# Fitting a helical minibinder to a DUF1871 protein

How do you cover a greasy patch that is bordered by charges? This site on a DUF1871 family protein from Acinetobacter offers leucine, isoleucine and phenylalanine side chains amid polar, mostly acidic neighbors. A binder has to shield the hydrocarbon from water while leaving the charged groups either solvated or suitably paired.

Target sequence: MSEEQKSDLFIQQIQNVLLHDWDPINIRKDASMQDEYDAYIADILDILENEQATAAEIADCLQAIEHDYMGLAKNPARAEEAAGKIWQYFEEFLA

Starting design, 86 residues: SSAAERLREELKELARESEEALAANADEERIEELRRKLRELVRVYKRLKREAPGDPDVIQSGKLVLYIKGLLILAGRQAAAIKAAQ

Predicted starting complex, target first:
């Protein structure tokens, strides 16, 4: 798999986790809203740019989005589960 | 718009530079230079997205930004690994 393909795959994997495992506003079944969370992918990649990044920082970012952008109470369990899956994909992306 | 078209073209060039840097095992200094260029273009992208979110050149630019961020993560990890092995 080329590096170009690895990057595209990882971005798609993040999108899928946000839509199917995080999905705080329950839009995953709405065909017209499948890209609703795409704006947040860049925030996650910015975290991962730092060699000292952790899955916990991703979870904190997701909770900040829940609270600050969506007006929801933070859901640590959901955010931590989604962050963990993104982290596993990140490890595969680096391999 | 003409500004969005220019942004998309600049991002395409940065994508090529980033691909070349990864293939050439570029050092941390080169990777940081490419990240700085990307940050400048992201500022333009965010402004144009607010002004014309449906513009096809803006949409394509957003995809290029994510792609380049992914490439530069790979390149940065590669540079750090090569340095650690020296």
């Amino acid at each position: 798999m080329s590096e170009e393909q690895k990057s595209d795959l990882f971005i798609q994997q993040i999108q899928n986790v946000l839509l199917h495992d995080w999905d705080p506003i329950n839009i995953r079944k709405d065909a017209s809203m499948q890209d609703e969370y795409d704006a947040y992918i860049a925030d996650i990649l910015d975290i991962l740019e730092n060699e000292q990044a952790t899955a916990a920082e991703i979870a904190d970012c997701l909770q900040a989005i829940e609270h600050d952008y969506m007006g929801l109470a933070k859901n640590p369990a959901r955010a931590e589960e989604a962050a963990g899956k993104i982290w596993q994909y990140f490890e595969e992306f680096l391999a | 718009s003409s500004a969005a078209e220019r942004l998309r073209e600049e991002l395409k060039e940065l994508a090529r530079e980033s691909e070349e840097a990864l293939a050439a095992n570029a050092d941390e200094e080169r990777i940081e230079e490419l990240r700085r260029k990307l940050r400048e273009l992201v500022r333009v992208y965010k402004r144009l997205k607010r002004e014309a979110p449906g513009d096809p050149d803006v949409i394509q630019s957003g995809k290029l930004v994510l792609y380049i961020k992914g490439l530069l993560i790979l390149a940065g990890r590669q540079a750090a690994a090569i340095k650690a092995a020296q």

All structures and binding outcomes here are predictions, with no experimental measurement behind them.

At the start, the binder's third helix makes most of the contacts, through L66, Y67, K69, I73, L74 and R77. Each round mutates the incumbent, the best design so far, and mutations carry forward only if the variant beats it.

## The third helix and the target's N-terminal edge

Round 1. What happens when R39K+L71G+I73V swaps a basic residue on helix 2 and shortens two side chains on helix 3?

Prediction: The variant is expected to be a much weaker binder. In the incumbent, I73 nestles against target L45, L48, F90 and F93, L71 grazes target E3 and S7, and R39 has no lasting contact. The variant cannot be placed reliably. Valine may underfill the hydrophobic patch and glycine may loosen the helix, but the effects cannot be separated.

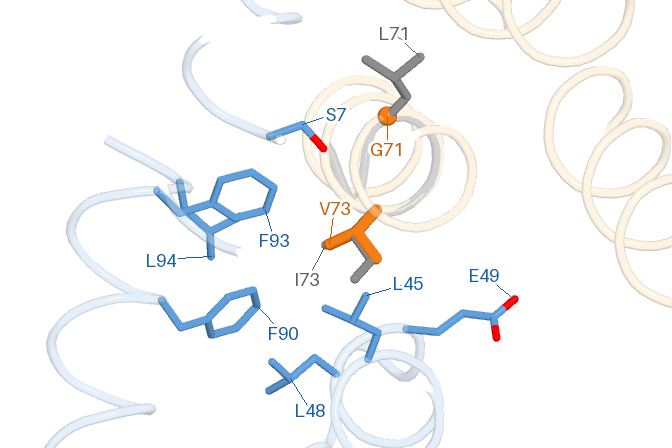
I73V and L71G on the incumbent's pose near target S7, L45, L48, F90 and F93, with old side chains gray, new ones orange and target residues blue. Only one of the repeated predictions is pictured each time, with dashes for its possible hydrogen bonds; only those that persist from model to model count as bonds in the text.

Round 2. How does E19S+R39K+L74F fare, with one acid fewer and an added aromatic ring?

Prediction: It comes out far behind. Binder S19 hydrogen bonds to target E4, replacing a like-charge pairing, and F74 meets target E3 and F93 as leucine did. K39 stays uninvolved. Binder I73 and R77 gain contacts, but R35 loses its packing and salt bridge with target E49. That loss may matter, though no single mutation can be blamed.

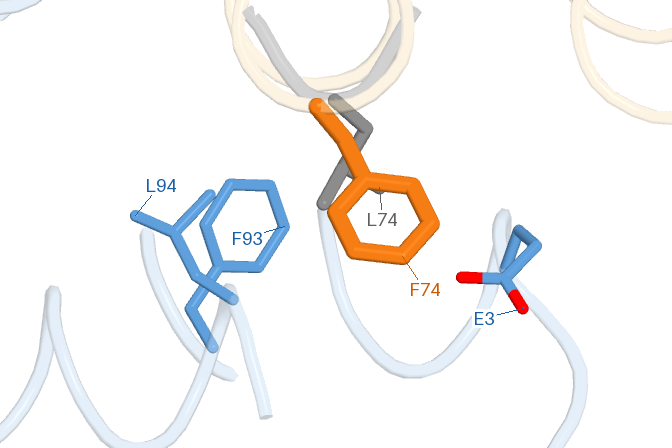
L74F beside target E3, F93 and L94.

Round 3. What about E19K alone, reversing a charge on helix 1?

Prediction: A much weaker binder is expected. Binder E19 lies near target E4, so lysine could in principle turn repulsion into attraction. Yet no dependable binding arrangement emerges, and the contacts do not explain why.

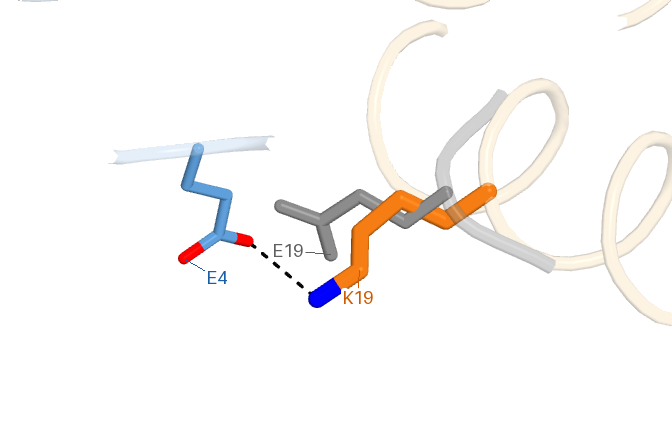
E19K with target E4.

Round 4. And if the positive charge comes from arginine, in E19R?

Prediction: This also falls far behind. The complex is again uncertain, with no partnership to target E4 to inspect. Since serine, lysine and arginine all appear in losing variants, E19 may serve the binder's own structure or charge balance.

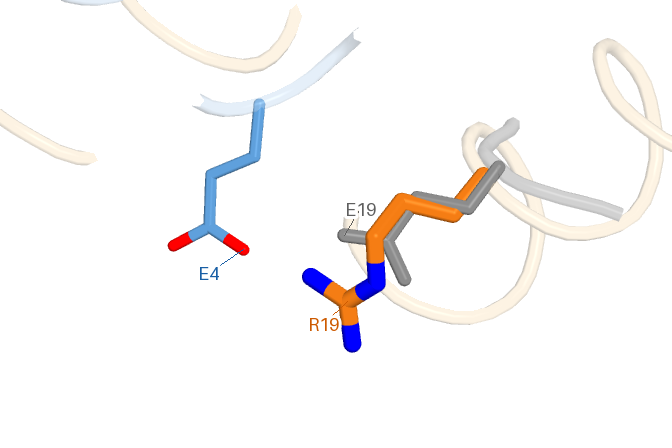
E19R with target E4.

## Along the third helix

Round 5. Suppose R39N+L66V+G70W puts a large ring where there was no side chain. Which way does the design move?

Prediction: It comes out behind the incumbent. Binder G70 only skims target S7 and F93, whereas W70 lies against target K6, S7, F10 and F93 and hydrogen bonds to E3. Meanwhile V66 keeps target I11 but gives up I41 and A42, and N39 makes no steady contact. Binder Y67 loses its hydrogen bond to target S7, and I73 leaves target F93. The new packing may not repay these losses.

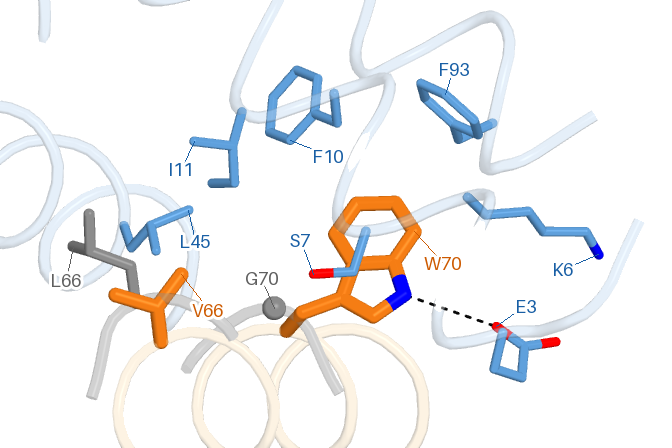
G70W and L66V among target E3, K6, S7, F10, I11 and F93.

Round 6. What follows from K69S, a short polar group in place of a long charged one?

Prediction: Expect a much weaker binder. Binder K69 rests on target A42 and L45 and forms a salt bridge with D46. With serine the binder sits differently, and S69 instead touches target E49 and hydrogen bonds to the backbone of L48 and N50. Lysine seems to help hold this design in register.

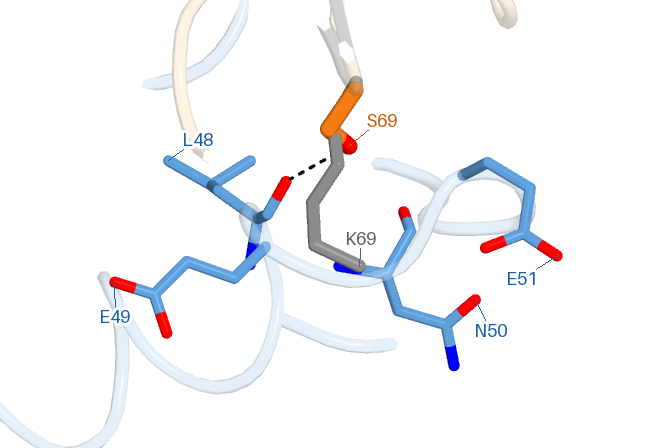
K69S, with the old binder laid onto the new pose, near target L48, E49, N50 and E51.

Round 7. How does L71K do, placing a positive charge near the target's N-terminal acids?

Prediction: It lands far behind. Binder L71 only brushes target E3 and S7, yet the lysine variant has no well-defined placement. Leucine may support the binder's own packing, which interface contacts would not reveal.

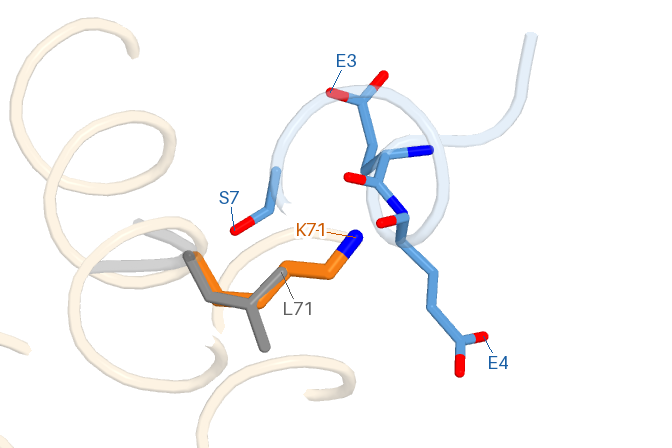
L71K on the incumbent's pose beside target E3, E4 and S7.

Round 8. What does L72I do by merely moving a side-chain branch?

Prediction: This variant is expected to be a stronger binder, and it becomes the incumbent. L72 had no persistent partner, while I72 lightly touches target E49 and neighboring binder I73 now packs against that glutamate too. A subtle improvement in how the helix sits is a plausible reading.

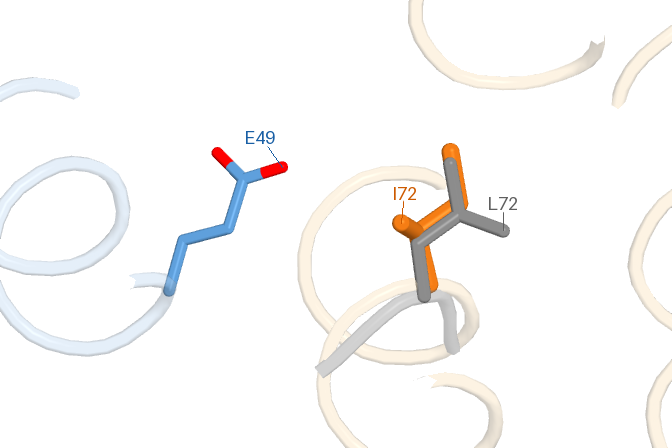
L72I next to target E49.

Round 9. With I72 in place, where does K69M+I73L+R77H lead?

Prediction: The combination comes out far behind. It removes the charge paired with target D46, reshapes the residue on the hydrophobic patch, and replaces the arginine that hydrogen bonds to the backbone of target L48 and N50. No trustworthy complex results, and any of the three could be responsible.

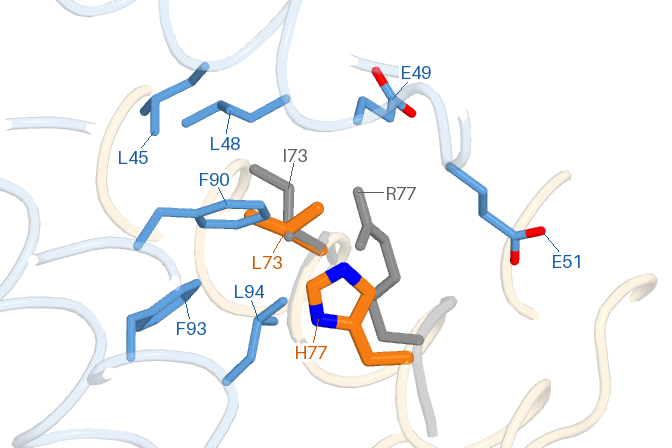
I73L and R77H on the incumbent's pose near target L45, L48, E51, F90 and L94.

Round 10. What of an all-hydrophobic set, L66V+K69I+L74F?

Prediction: It is expected to bind much more weakly. In the incumbent, L66 covers target I11, I41 and A42, K69 pairs with target D46, and L74 meets target E3 and F93. The variant's position is unresolved. Losing the salt bridge may hurt, as may adding two beta-branched residues, which generally favor helices less.

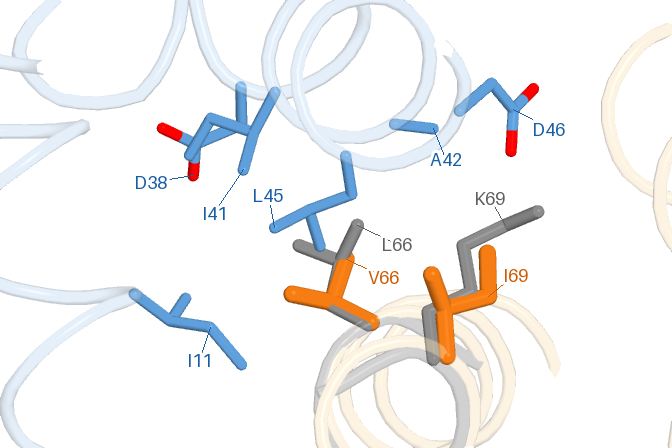
L66V and K69I on the incumbent's pose near target I11, I41, A42, L45 and D46.

Round 11. How does a more polar set, K69H+L71T+I72H, compare?

Prediction: It trails the incumbent by a wide margin. Beforehand, binder K69, L71 and I72 reach target D46, E4 and, faintly, E49. Afterward, no contacts can be assigned with confidence. Histidine is mostly uncharged at neutral pH, so it probably stands in poorly for lysine in a salt bridge.

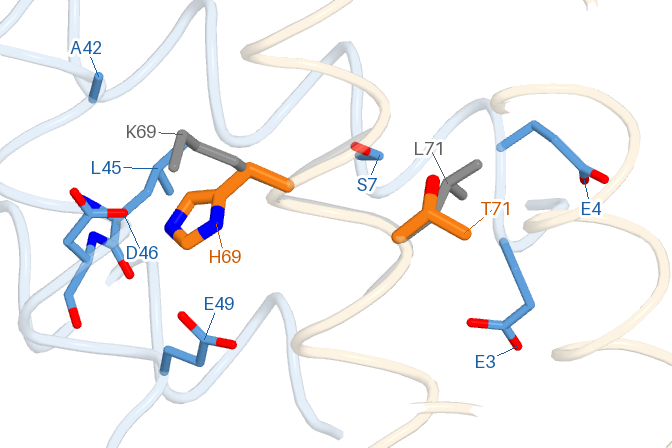
K69H and L71T on the incumbent's pose near target E4, A42, L45 and D46.

## Beside the target's loop

Round 12. What happens when R77W trades a guanidinium group for an indole?

Prediction: The result is expected to be a much weaker binder. Like arginine, W77 contacts target E51, F90 and L94 and hydrogen bonds to the L48 backbone, but the bond to N50 disappears. Binder R35 also loses its salt bridge to target E49, and I73 loses target F93. Here the ring appears to cost contacts without finding new partners.

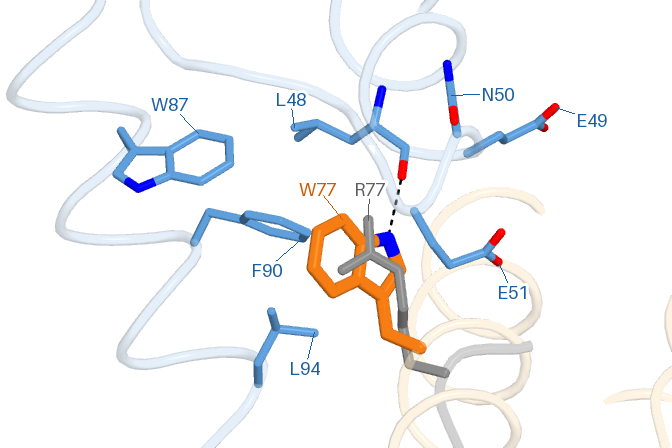
R77W among target L48, N50, E51, W87, F90 and L94.

Round 13. What difference does one methyl group make, in G76A?

Prediction: The variant comes out far behind. Binder G76 just reaches target E51, while A76 has no consistent contact. So small a change in contacts does not account for so large a setback.

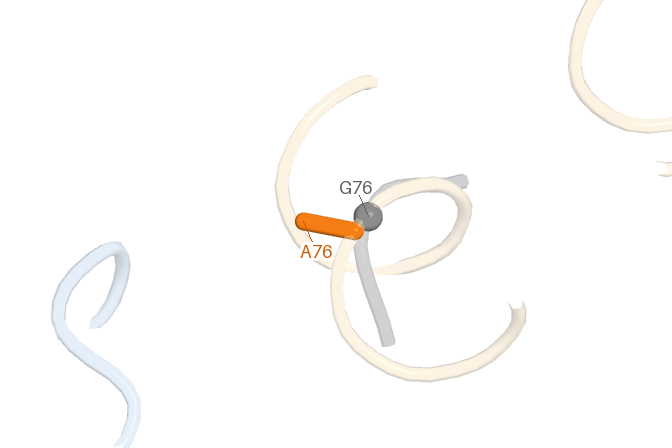
G76A, with no target residue close enough to be drawn.

Round 14. Now consider I68V+L74K+R77W. How does the tryptophan fare in this company?

Prediction: The trio comes out ahead and joins I72 in the incumbent. Binder K74 keeps leucine's contact with target F93, hydrogen bonds to that residue's backbone, and forms a salt bridge with target E3, despite the like charge of target K6 nearby. W77 retains the backbone bond to target L48 and extends its packing to target N50 and W87. Position 68 stays off the interface.

Elsewhere, binder R35 gains a salt bridge to target E51 and a bond to the E49 backbone, and binder A80 settles against target E51. Binder E19 no longer crowds target E4, although Y67 loses its bond to target S7 and I73 its contact with target F93. Since R77W alone lost, context matters. Lysine, with its hydrocarbon stem and charged tip, is a plausible contributor, but its effect is not isolated from that of V68.

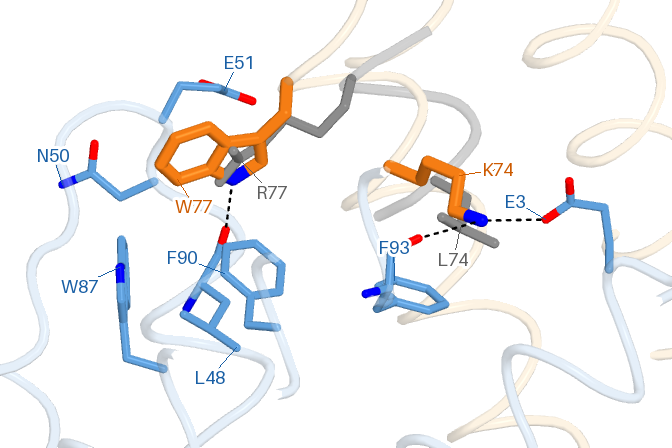
R77W and L74K with target E3, L48, N50, E51, W87, F90 and F93.

## The central face and its surroundings

Round 15. What does L66M+Y67R+I73E do to the contact face?

Prediction: A far weaker binder is expected. The incumbent's L66 touches target I11 and A42, its Y67 lies over target E3, E4 and S7, and its I73 meets target L45, L48, E49 and F90. The variant finds no convincing fit. Glutamate at 73 is a natural suspect, since it would bury a charge beside another acid, but the other mutations may contribute.

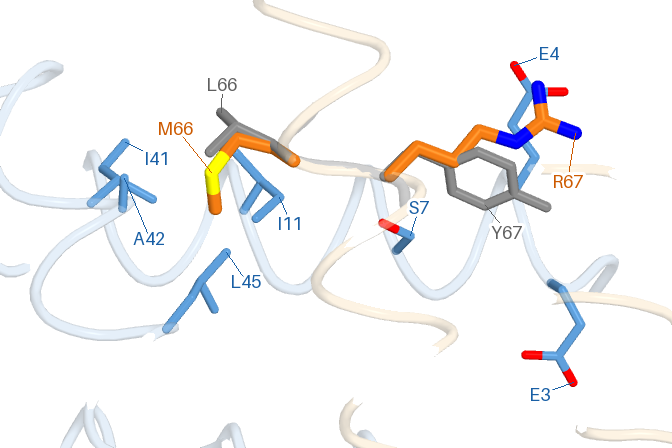
L66M and Y67R on the incumbent's pose near target E3, E4, S7, I11 and A42.

Round 16. How does K69S+G70L+G76A turn out, shortening a lysine and replacing two glycines?

Prediction: It is expected to be a stronger binder, and all three mutations carry forward. Where G70 hardly reached target F93, L70 fits against target S7, F10, I11, L45 and F93. Binder A76 now rests on target E51. S69 gives up the salt bridge to target D46 and only grazes L45, and binder R35 stops packing against target E49. K69S and G76A each lost badly alone, which points toward hydrophobic burial by L70. That remains an inference, because those rounds used earlier incumbents.

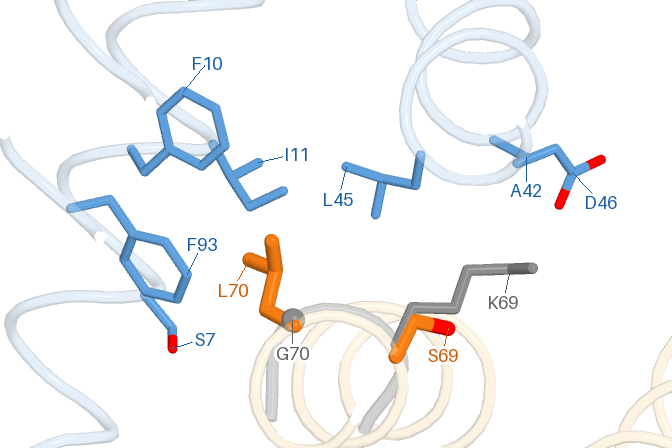
G70L and K69S among target S7, F10, I11, L45, D46 and F93.

Round 17. What comes of L22V+L70Y+L71F, which exchanges three leucines for a valine and two rings?

Prediction: This design finishes far behind. Y70 keeps target S7 and F93, touches K6 and hydrogen bonds to E3, but abandons F10, I11 and L45. Binder V22 loses target E3, which F71 still contacts, and Y67 loses packing on target E3 and S7. A new salt bridge from binder K46 to target D43 evidently does not compensate. Like tryptophan earlier, tyrosine at 70 reaches toward the polar edge, suggesting that large rings fit this hollow less well than leucine.

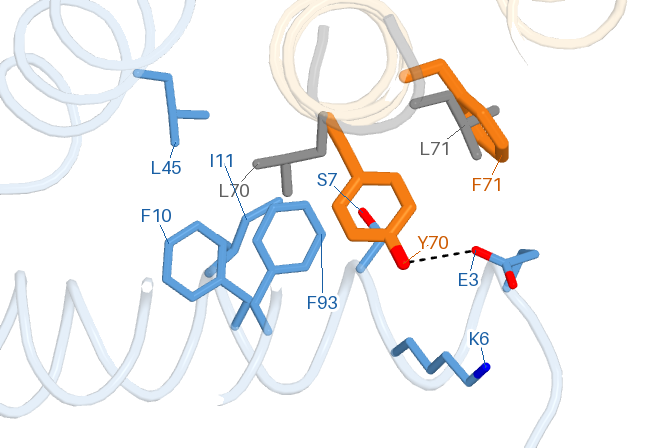
L70Y and L71F near target E3, K6, S7, F10, I11, L45 and F93.

Round 18. What is the effect of K46E, a charge reversal on helix 2?

Prediction: The variant comes out about level, so the incumbent stays. Neither K46 in the incumbent nor E46 in the variant keeps a steady contact with the target, which fits the lack of change.

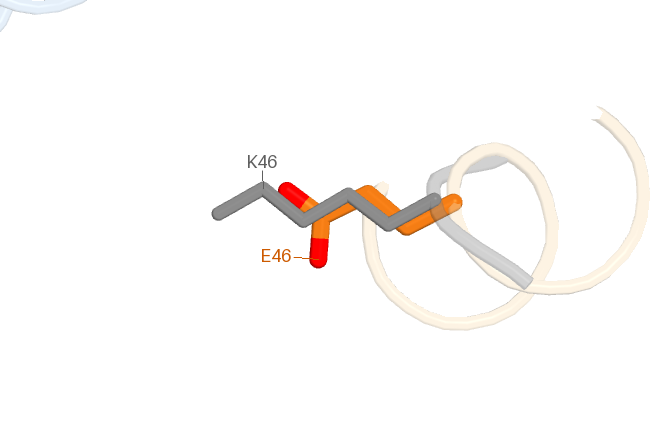
K46E, with no target residue near enough to be drawn.

## The assembled interface

The best design overall comes from round 16 and carries I68V+K69S+G70L+L72I+L74K+G76A+R77W. It is expected to be a much stronger binder than the start, and its interface is modelled with confidence.

Final design: SSAAERLREELKELARESEEALAANADEERIEELRRKLRELVRVYKRLKREAPGDPDVIQSGKLVLYVSLLIIKAAWQAAAIKAAQ

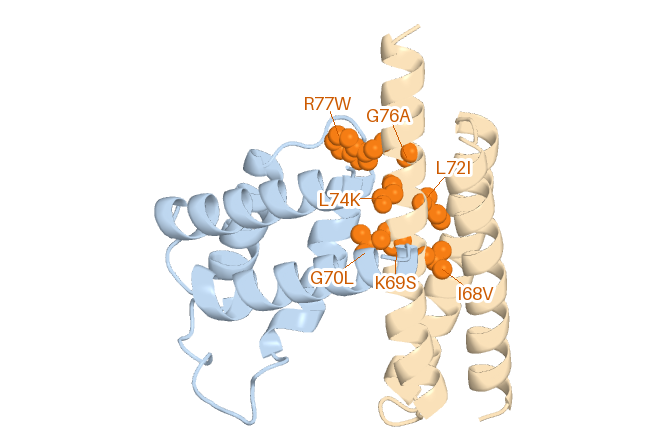
The whole final complex, with the target pale blue, the binder pale orange and side chains that differ from the start as orange spheres.

So what does this target want from a binder? The predictions favor a helix with an aliphatic center: binder L66 on target I11, L70 among target F10, I11, L45 and F93, and I73 against target L45, L48 and F90. Beside that center, isoleucine is preferred to leucine at 72, the only gain traced to a single mutation.

At the edges, they favor side chains that combine packing with polar bonds. Binder Y67 covers target E3, E4 and S7, and K74 links target E3 and F93, with binder L22 and L71 also leaning on that glutamate. Binder W77 spans the target's loop and its W87, F90 and L94, while binder R35, A76 and A80 gather around target E51.

The predictions disfavor a positive charge at binder position 19 and lysine at 71. Variants with rings at 70 or 74, or with replacements for L66 or I73, also fall behind, though always alongside other mutations. S69, A76 and W77 each lose when introduced alone, so the predictions support them only in the combinations where they come out ahead.